Mutating an antibody against translation initiation factor IF-3

A helix-borne phenylalanine, flanked by acidic side chains and hydrophobic neighbours, marks this site on IF-3 from Planctomycetota. The binder is an antibody Fv, numbered sequentially along each chain. All structures and outcomes here are computed, and none has been checked by experiment.

Target: MSRLRPSDRNAVSKNQPRINELIRVSPIRVVSETGEQLGIIPTEDALTRARAAGLDLVEVAPNDKPPVCKIMDFGKFKYQQKKRQHKGHAHQSKNKEVRLRPKIGEADLMTKVNRAKKFLKEKDKVVFSVIFRGRENAHVDEGFKLVERVVAELTEVAKVEQNASMQGRRIVVTFAPK

Starting antibody: VH: QVQLQESGPGLVKPSETLSLTCTVSGGELLRLNYYNGWIRQPPGKGLEWIGSIKFQGKTSYNPSLKSRVTISVDTSKNQFSLKMNSMTAADTAVYYCARMSKPLSNDDSGFFGGVRHYWGQGTLVTVSS VL: QSALTQPPSVSGAPGQRVAISCTGSSANSGGSNKVHWYQQLPRTAPKLLIYGNKGRPSGVPDRFSGSQSGTSASLVITGLQPEDEADYFCQSDDGTNNEVVFGTGTKVTVL

Modelled complex:
Amino acid sequence: MSRLRPSDRNAVSKNQPRINELIRVSPIRVVSETGEQLGIIPTEDALTRARAAGLDLVEVAPNDKPPVCKIMDFGKFKYQQKKRQHKGHAHQSKNKEVRLRPKIGEADLMTKVNRAKKFLKEKDKVVFSVIFRGRENAHVDEGFKLVERVVAELTEVAKVEQNASMQGRRIVVTFAPK
Amino acid sequence: QVQLQESGPGLVKPSETLSLTCTVSGGELLRLNYYNGWIRQPPGKGLEWIGSIKFQGKTSYNPSLKSRVTISVDTSKNQFSLKMNSMTAADTAVYYCARMSKPLSNDDSGFFGGVRHYWGQGTLVTVSS
Amino acid sequence: QSALTQPPSVSGAPGQRVAISCTGSSANSGGSNKVHWYQQLPRTAPKLLIYGNKGRPSGVPDRFSGSQSGTSASLVITGLQPEDEADYFCQSDDGTNNEVVFGTGTKVTVL
């Protein structure tokens, strides 16, 4: 069985549809930005409509005859697709998770830090999540400051494996044992 | 309420070293979710990123400038500085300091109020004999 | 590092729509990277206009909008106004700040 993944193949094309000018088939079946079926139209007309709306023309069903394309925000689509992938990975992963609120008290924080140290000494990875609820969403800087504190507290026993990033309503950082 | 102010000489002789300082008020300089950087703009031309300094003092530089650029920090004064060696006429530009929040992950919502960018007013640096 | 490519200029009459493209010289400029847009009035610092492809800061009129398609991003100004005459720059952002790339810039002229 040969693998067909040489340097001239676009590894992104396995997980990403053709968009805009990369759609070289015409005519195509088009769904509008509002979900209206526009029928089978020339690809250039669909591109003009997508540009006028400030959106993308995305080939969502390349194997149909003709291909089906949708006018949408491709950046939003990729974001939502990536969220589904992360959810699947979290379900499959056995990393130990420690959850924090942005306004956690000192005693509670140290309890959770000490639990994380125990997991790390047992050679487990630890994922810290700072979870924002309701009115807490205005305190993003406090959440990152909390992560800065956790990094400092764990520096002797862990390394940061995945840097802190926003994932939905959470700040997520992953530590691995040294 | 965050404010940035550039300071330093407006005139530099060829082959000499430029030294600029950016003073940040209204927020701690080195934070995990912020980058602090230098950007320049030659007269009538586009913007060029020079480099940045971020959490724990880590730096990144434009590869085309890296050999002659150093960005440093003085946390006691909440300042970060640019040194650029071997100045030439091609380095004449307006130099900006800027502070930018860490880019949003793939989250497209306005839940956290978006990206925060702050620019200094810019300082013209002329390289002339 | 290559700048992102923008048209050098675009123009329109008041009330018209103009669009500015932003494309990278590398094959993957529009992929996972976010694109920010700046408006620069004469002799002023750039002002953030659009963040993260399409986010609009408080105070930016809704006639400014942004979008991204895999290899490019676009800034659209509808209902063009005389005060929109300025230079516009895109910037790529990969979330690490290890590499920051600006576009070549576009002068918008209001006829």
């Amino acid at each position: 069985m040969s693998r067909l993944r040489p340097s001239d193949r676009n590894a992104v094309s396995k997980n990403q549809p053709r968009i805009n000018e990369l759609i070289r088939v015409s005519p195509i079946r088009v769904v509008s930005e509002t979900g209206e079926q526009l029928g089978i139209i020339p690809t250039e007309d669909a591109l003009t409509r997508a540009r006028a709306a400030g959106l993308d023309l995305v080939e969502v069903a390349p194997n149909d005859k003709p291909p089906v394309c949708k006018i949408m925000d491709f950046g939003k689509f990729k974001y939502q697709q990536k969220k589904r992938q992360h959810k699947g990975h979290a379900h499959q992963s056995k990393n130990k998770e420690v959850r924090l609120r942005p306004k956690i008290g000192e005693a509670d924080l140290m309890t959770k830090v000490n639990r994380a140290k125990k997991f790390l000494k047992e050679k487990d990875k630890v994922v810290f999540s700072v979870i924002f609820r309701g009115r807490e969403n205005a305190h993003v800087d406090e959440g990152f400051k909390l992560v800065e504190r956790v990094v400092a507290e764990l520096t002797e026993v862990a390394k940061v494996e995945q840097n802190a990033s926003m994932q939905g309503r959470r700040i997520v950082v992953t530590f691995a044992p040294k | 309420q965050v404010q940035l102010q550039e300071s330093g000489p407006g005139l530099v002789k060829p082959s000499e070293t430029l030294s600029l300082t950016c003073t940040v008020s209204g927020g701690e300089l080195l934070r995990l979710n912020y980058y602090n950087g230098w950007i320049r703009q030659p007269p009538g031309k586009g913007l060029e990123w020079i480099g940045s300094i971020k959490f724990q003092g880590k730096t990144s530089y434009n590869p085309s400038l890296k050999s002659r650029v150093t960005i440093s920090v003085d946390t006691s004064k909440n300042q970060f500085s640019l040194k650029m060696n071997s100045m030439t006429a091609a380095d004449t530009a307006v130099y900006y300091c800027a502070r930018m929040s860490k880019p949003l992950s793939n989250d497209d919502s306005g839940f956290f109020g978006g990206v925060r960018h702050y620019w200094g007013q810019g300082t013209l640096v002329t390289v002339s004999s | 590092q290559s700048a992102l490519t923008q048209p050098p200029s675009v123009s329109g009459a008041p009330g018209q729509r103009v669009a500015i493209s932003c494309t990278g010289s590398s094959a993957n400029s529009g992929g996972s990277n976010k694109v920010h847009w700046y408006q620069q009035l004469p002799r002023t610092a750039p002002k953030l206009l659009i963040y993260g492809n399409k986010g609009r800061p408080s105070g930016v009129p809704d006639r400014f909008s942004g979008s991204q398609s895999g290899t490019s991003a676009s800034l659209v100004i509808t209902g063009l106004q005389p005060e929109d005459e300025a230079d516009y720059f895109c910037q790529s952002d990969d979330g690490t700040n290890n590499e920051v790339v600006f576009g070549t810039g576009t002068k918008v002229t209001v006829l």

That phenylalanine is the target's Phe144. In the starting model, our first baseline, heavy-chain CDR-H1 lies along its helix, while CDR-H3 reaches the target's Phe132, Met166 and Arg169.

Heavy-chain Asn33Gln/Ser105Ile is predicted to bind better and becomes the baseline. In CDR-H1, the longer Gln33 keeps the hydrogen bond to target Asp141 and the contact with Phe144. In CDR-H3, Ile105 only brushes target Met166, which serine lay against. As the pose shifts, heavy-chain Arg31 gains a salt bridge to Asp141, Tyr34 and Arg116 lose their bonds to it, and Leu104 meets Met166. Neither mutation can be credited alone.

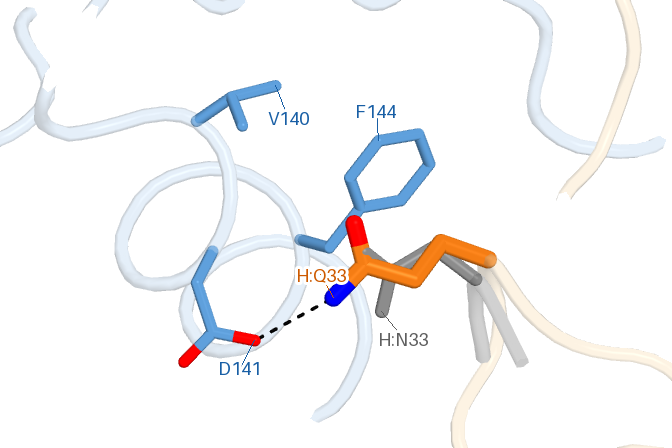
Heavy-chain Asn33Gln near target Val140, Asp141 and Phe144, with the old side chain gray, the new one orange and target residues blue. In every panel, a dashed line is a polar contact in that particular model; the discussion ignores those that don't recur across predictions.

Heavy-chain Arg31Lys/Phe112Leu is predicted to bind far worse, and the model cannot place it reliably. Arg31 bridged target Asp141 and Glu148, while Phe112 in CDR-H3 rested against Phe132, Val140, Met166 and Arg169. Lysine keeps the charge but lacks arginine's broad hydrogen-bonding head, and leucine covers less surface than phenylalanine.

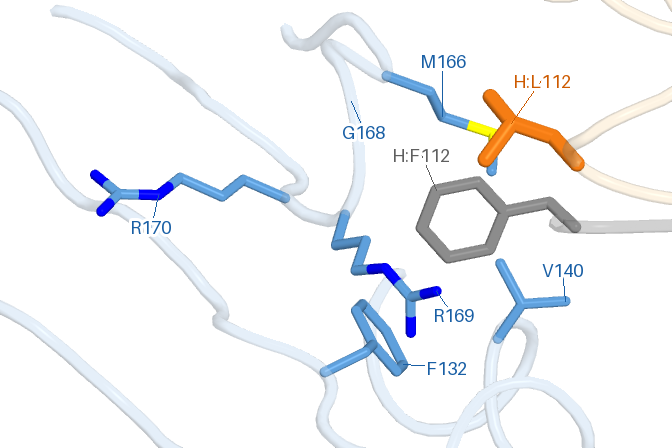
Heavy-chain Phe112Leu, overlaid on the baseline pose, near target Phe132, Val140, Met166 and Arg169.

Predicted binding is also far worse for heavy-chain Arg31Gly/Phe55Ile, again without a dependable pose. Glycine cannot form Arg31's salt bridges, and isoleucine replaces a CDR-H2 ring that lay against target Glu148 and Val151. Either loss could contribute.

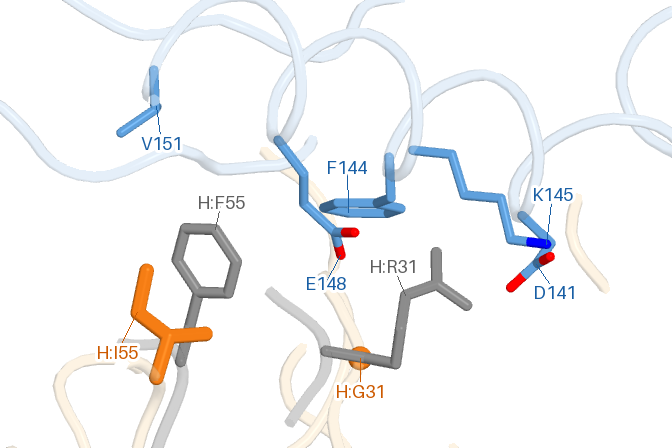
Heavy-chain Arg31Gly/Phe55Ile, overlaid on the baseline pose, near target Asp141, Glu148 and Val151.

Heavy-chain Pro103Phe with light-chain Gly31Arg is predicted to bind better, and both are carried forward. These CDR-H3 and CDR-L1 positions have no consistent target contact before or after, and the shifted pose loses heavy-chain Lys102's hydrogen bond to the target's Ala164 backbone. The contacts do not explain this gain.

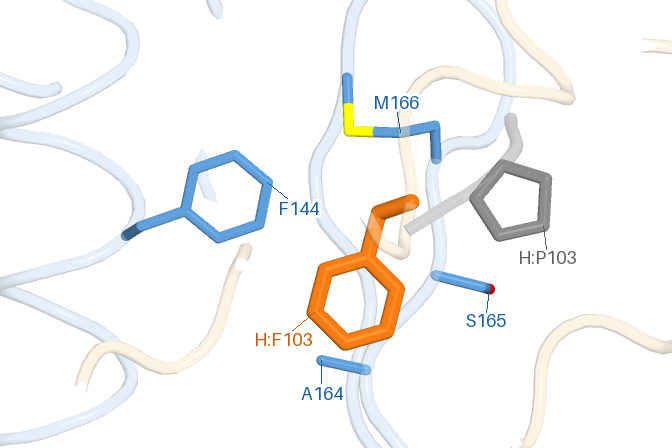
Heavy-chain Pro103Phe near target Phe144, Ala164, Ser165 and Met166, with the old binder overlaid on the new pose.

With heavy-chain Gln33Pro/Phe112Tyr, the antibody is predicted to bind far worse and adopts a different pose. Proline still touches target Phe144 but cannot donate a hydrogen bond to Asp141. Tyr112 loses its hold on the patch around target Phe132, possibly because a hydroxyl fits poorly there, or because proline reshapes CDR-H1 and moves the antibody.

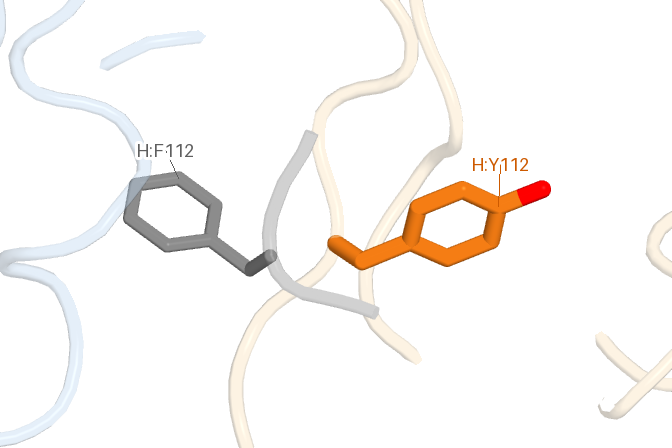
Heavy-chain Phe112Tyr, with the old binder overlaid on the new pose and no target residue near enough to draw.

The next step, heavy-chain Arg31Tyr/Phe103Trp, gives far worse predicted binding and no trustworthy pose. Phe103 had no stable contact to lose, although tryptophan adds bulk. The likelier cause is that neutral tyrosine cannot replace Arg31's charge pairing with target Asp141 and Glu148.

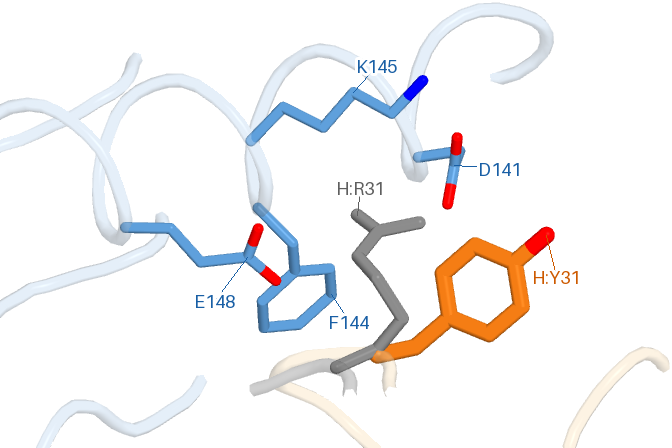
Heavy-chain Arg31Tyr, overlaid on the baseline pose, near target Asp141, Phe144, Lys145 and Glu148.

Heavy-chain Phe55Met/Phe112Lys is predicted to bind worse. Met55 preserves the contact with target Glu148, but Lys112 gives up the ring's contacts, plausibly because a positive charge suits neither a hydrophobic patch nor the target's nearby Arg169. Heavy-chain Phe111 picks up target Val140 and Phe103 reaches Ser165, without making up the difference.

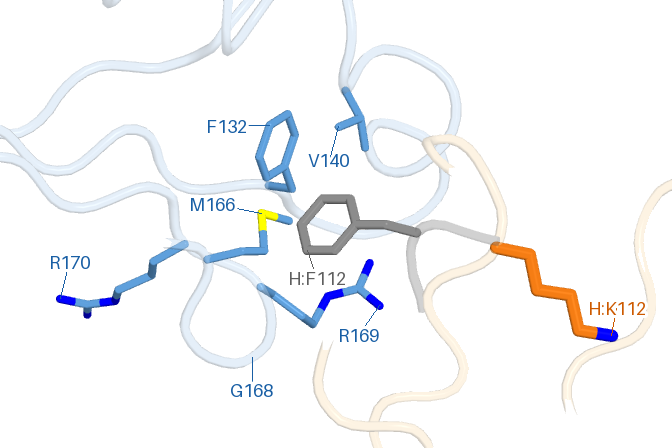
Heavy-chain Phe112Lys near target Phe132, Val140, Met166 and Arg169.

The model predicts far worse binding for heavy-chain Leu32Lys/Phe112Ile and settles on no convincing pose. Leu32 nestled among target Phe144, Val147, Glu148 and Ala164, a mostly nonpolar spot where burying a charge would probably be costly. The simultaneous loss of the Phe112 ring leaves the cause uncertain.

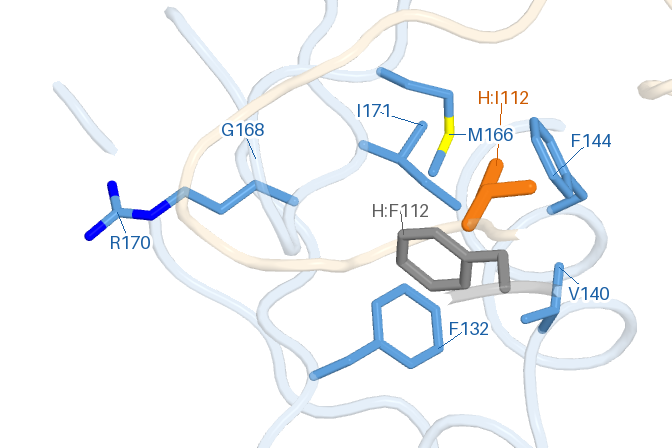
Heavy-chain Phe112Ile, overlaid on the baseline pose, near target Phe132, Val140, Phe144 and Met166.

Heavy-chain Phe103Ile/Asn106Met is predicted to bind about the same, so the baseline stays. Asn106 only grazed target Met166, and neither new CDR-H3 side chain makes a lasting contact. Little at the interface seems to depend on them here.

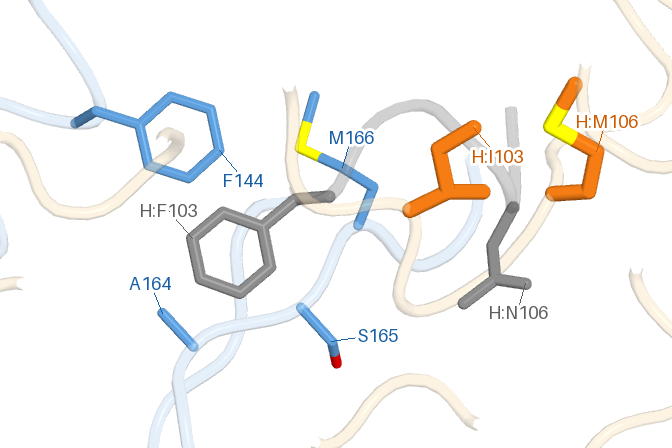
Heavy-chain Phe103Ile/Asn106Met near target Phe144, Ala164, Ser165 and Met166.

Heavy-chain Tyr35Ile/Phe55Trp is predicted to bind better and becomes the baseline. Trp55 lies against both target Glu148 and Val151, which phenylalanine reached only in some models, so the larger ring may cover this stretch of helix more fully. Position 35 in CDR-H1 stays clear of the target but could act indirectly. The pose shifts, bringing heavy-chain Phe103 against target Ser165.

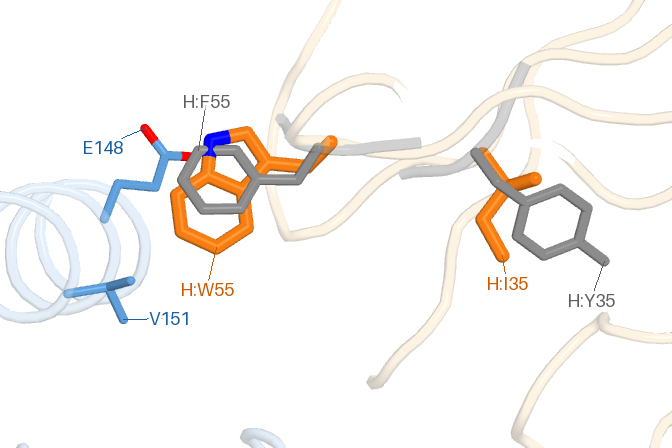
Heavy-chain Tyr35Ile/Phe55Trp near target Glu148 and Val151.

For heavy-chain Phe103Ile/Phe112Gly, the prediction is worse binding. Phe103 by now touches target Phe144, Ala164 and Ser165, and isoleucine loses those contacts. Gly112 leaves the hydrophobic patch and merely skims target Asn137. Heavy-chain Phe111 moves onto Val140 and Met166, perhaps softening the loss, while heavy-chain Glu28 comes near the like-charged target Glu148.

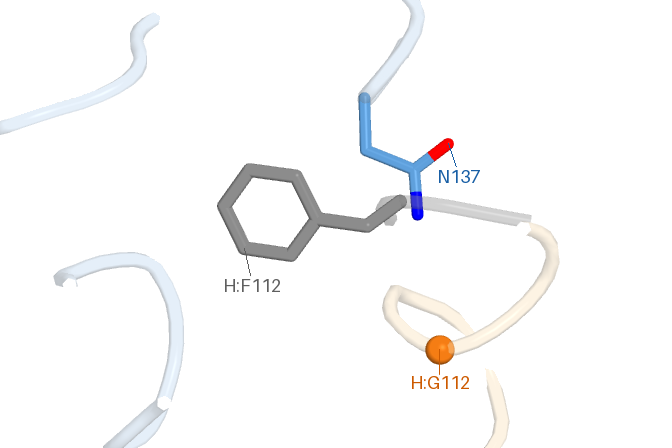
Heavy-chain Phe112Gly near target Asn137, with the old binder overlaid on the new pose.

Heavy-chain Phe111Arg/Phe112Leu leaves predicted binding about the same and is not kept. Arg111 loses the ring's contacts with target Phe132, Asn137 and Arg169, along with a backbone hydrogen bond to Asn137. Leu112 still meets Phe132, Asn137 and Val140, so an aliphatic side chain can apparently serve here. This points toward Arg31Lys as the trouble in the earlier pairing with Leu112, although the baseline has since changed.

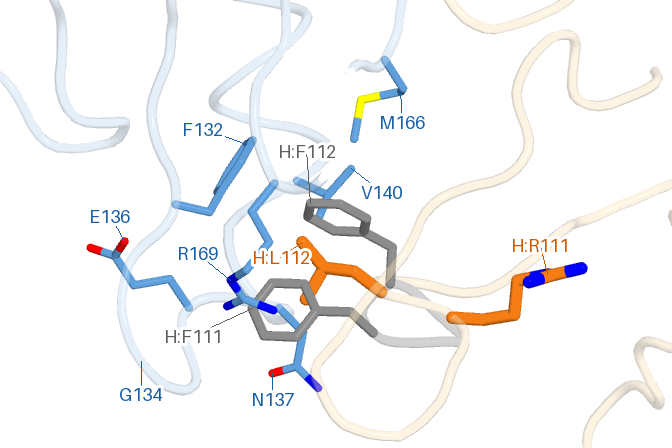
Heavy-chain Phe111Arg/Phe112Leu near target Phe132, Asn137, Val140, Met166 and Arg169.

Heavy-chain Arg31Asp/Leu104Met is predicted to bind far worse, with its placement unresolved. Leu104 had only a glancing contact with target Met166. Aspartate, however, reverses the charge facing target Asp141 and Glu148, probably turning attraction into repulsion.

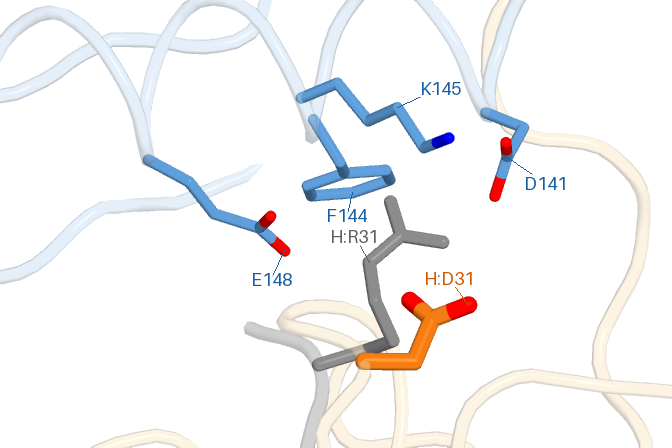
Heavy-chain Arg31Asp, overlaid on the baseline pose, near target Asp141, Phe144, Lys145 and Glu148.

Far worse binding is likewise predicted for heavy-chain Arg31Lys/Phe111Gln. Lys31 loses the salt bridges and scarcely reaches target Glu148, while Gln111 just brushes Asn137. Heavy-chain Arg116 regains its bridge to target Asp141, but Glu28 approaches Glu148. Since an earlier variant tolerated losing Phe111, the likely lesson is that positive charge alone cannot replace Arg31.

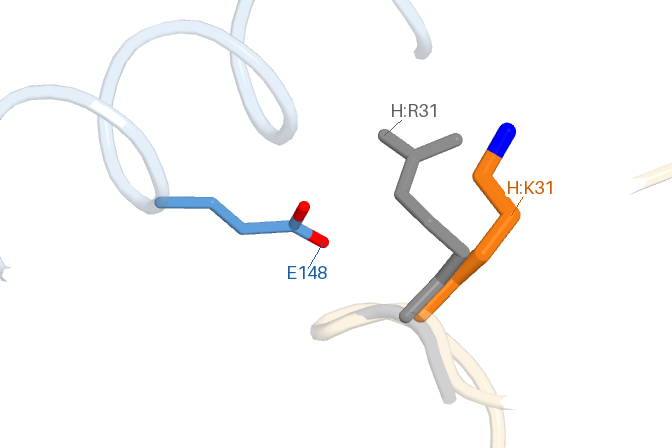
Heavy-chain Arg31Lys near target Glu148, with the old binder overlaid on the new pose.

The best design overall carries heavy-chain Asn33Gln/Tyr35Ile/Phe55Trp/Pro103Phe/Ser105Ile and light-chain Gly31Arg. It is predicted to bind far better than the start, with a confidently modelled interface.

Final antibody: VH: QVQLQESGPGLVKPSETLSLTCTVSGGELLRLQYINGWIRQPPGKGLEWIGSIKWQGKTSYNPSLKSRVTISVDTSKNQFSLKMNSMTAADTAVYYCARMSKFLINDDSGFFGGVRHYWGQGTLVTVSS VL: QSALTQPPSVSGAPGQRVAISCTGSSANSGRSNKVHWYQQLPRTAPKLLIYGNKGRPSGVPDRFSGSQSGTSASLVITGLQPEDEADYFCQSDDGTNNEVVFGTGTKVTVL

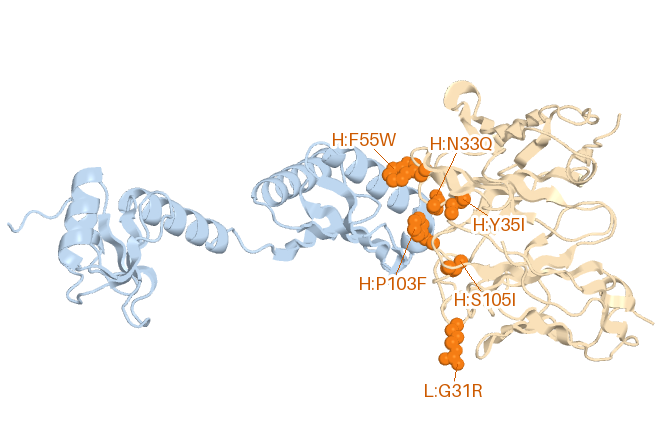
The final complex, with the target pale blue, the binder pale orange and the side chains that differ from the start as orange spheres.

On this target, the predictions favor a heavy-chain arginine at 31 spanning target Asp141 and Glu148; every variant replacing it fares far worse, though always alongside another mutation. Around target Phe144, they favor hydrophobic heavy-chain Leu32, a hydrogen-bond donor such as Gln33 for Asp141, and a Phe103 ring that also reaches Ser165. Target Glu148 and Val151 appear to suit a large aromatic, heavy-chain Trp55. The patch at target Phe132 and Val140 calls for a hydrophobic side chain at heavy-chain 112, phenylalanine or possibly leucine, while neighbouring Phe111 seems more replaceable. They argue against heavy-chain designs with lysine at 32 or 112, proline at 33, glycine or tyrosine at 112, or any of the tested substitutes for Arg31.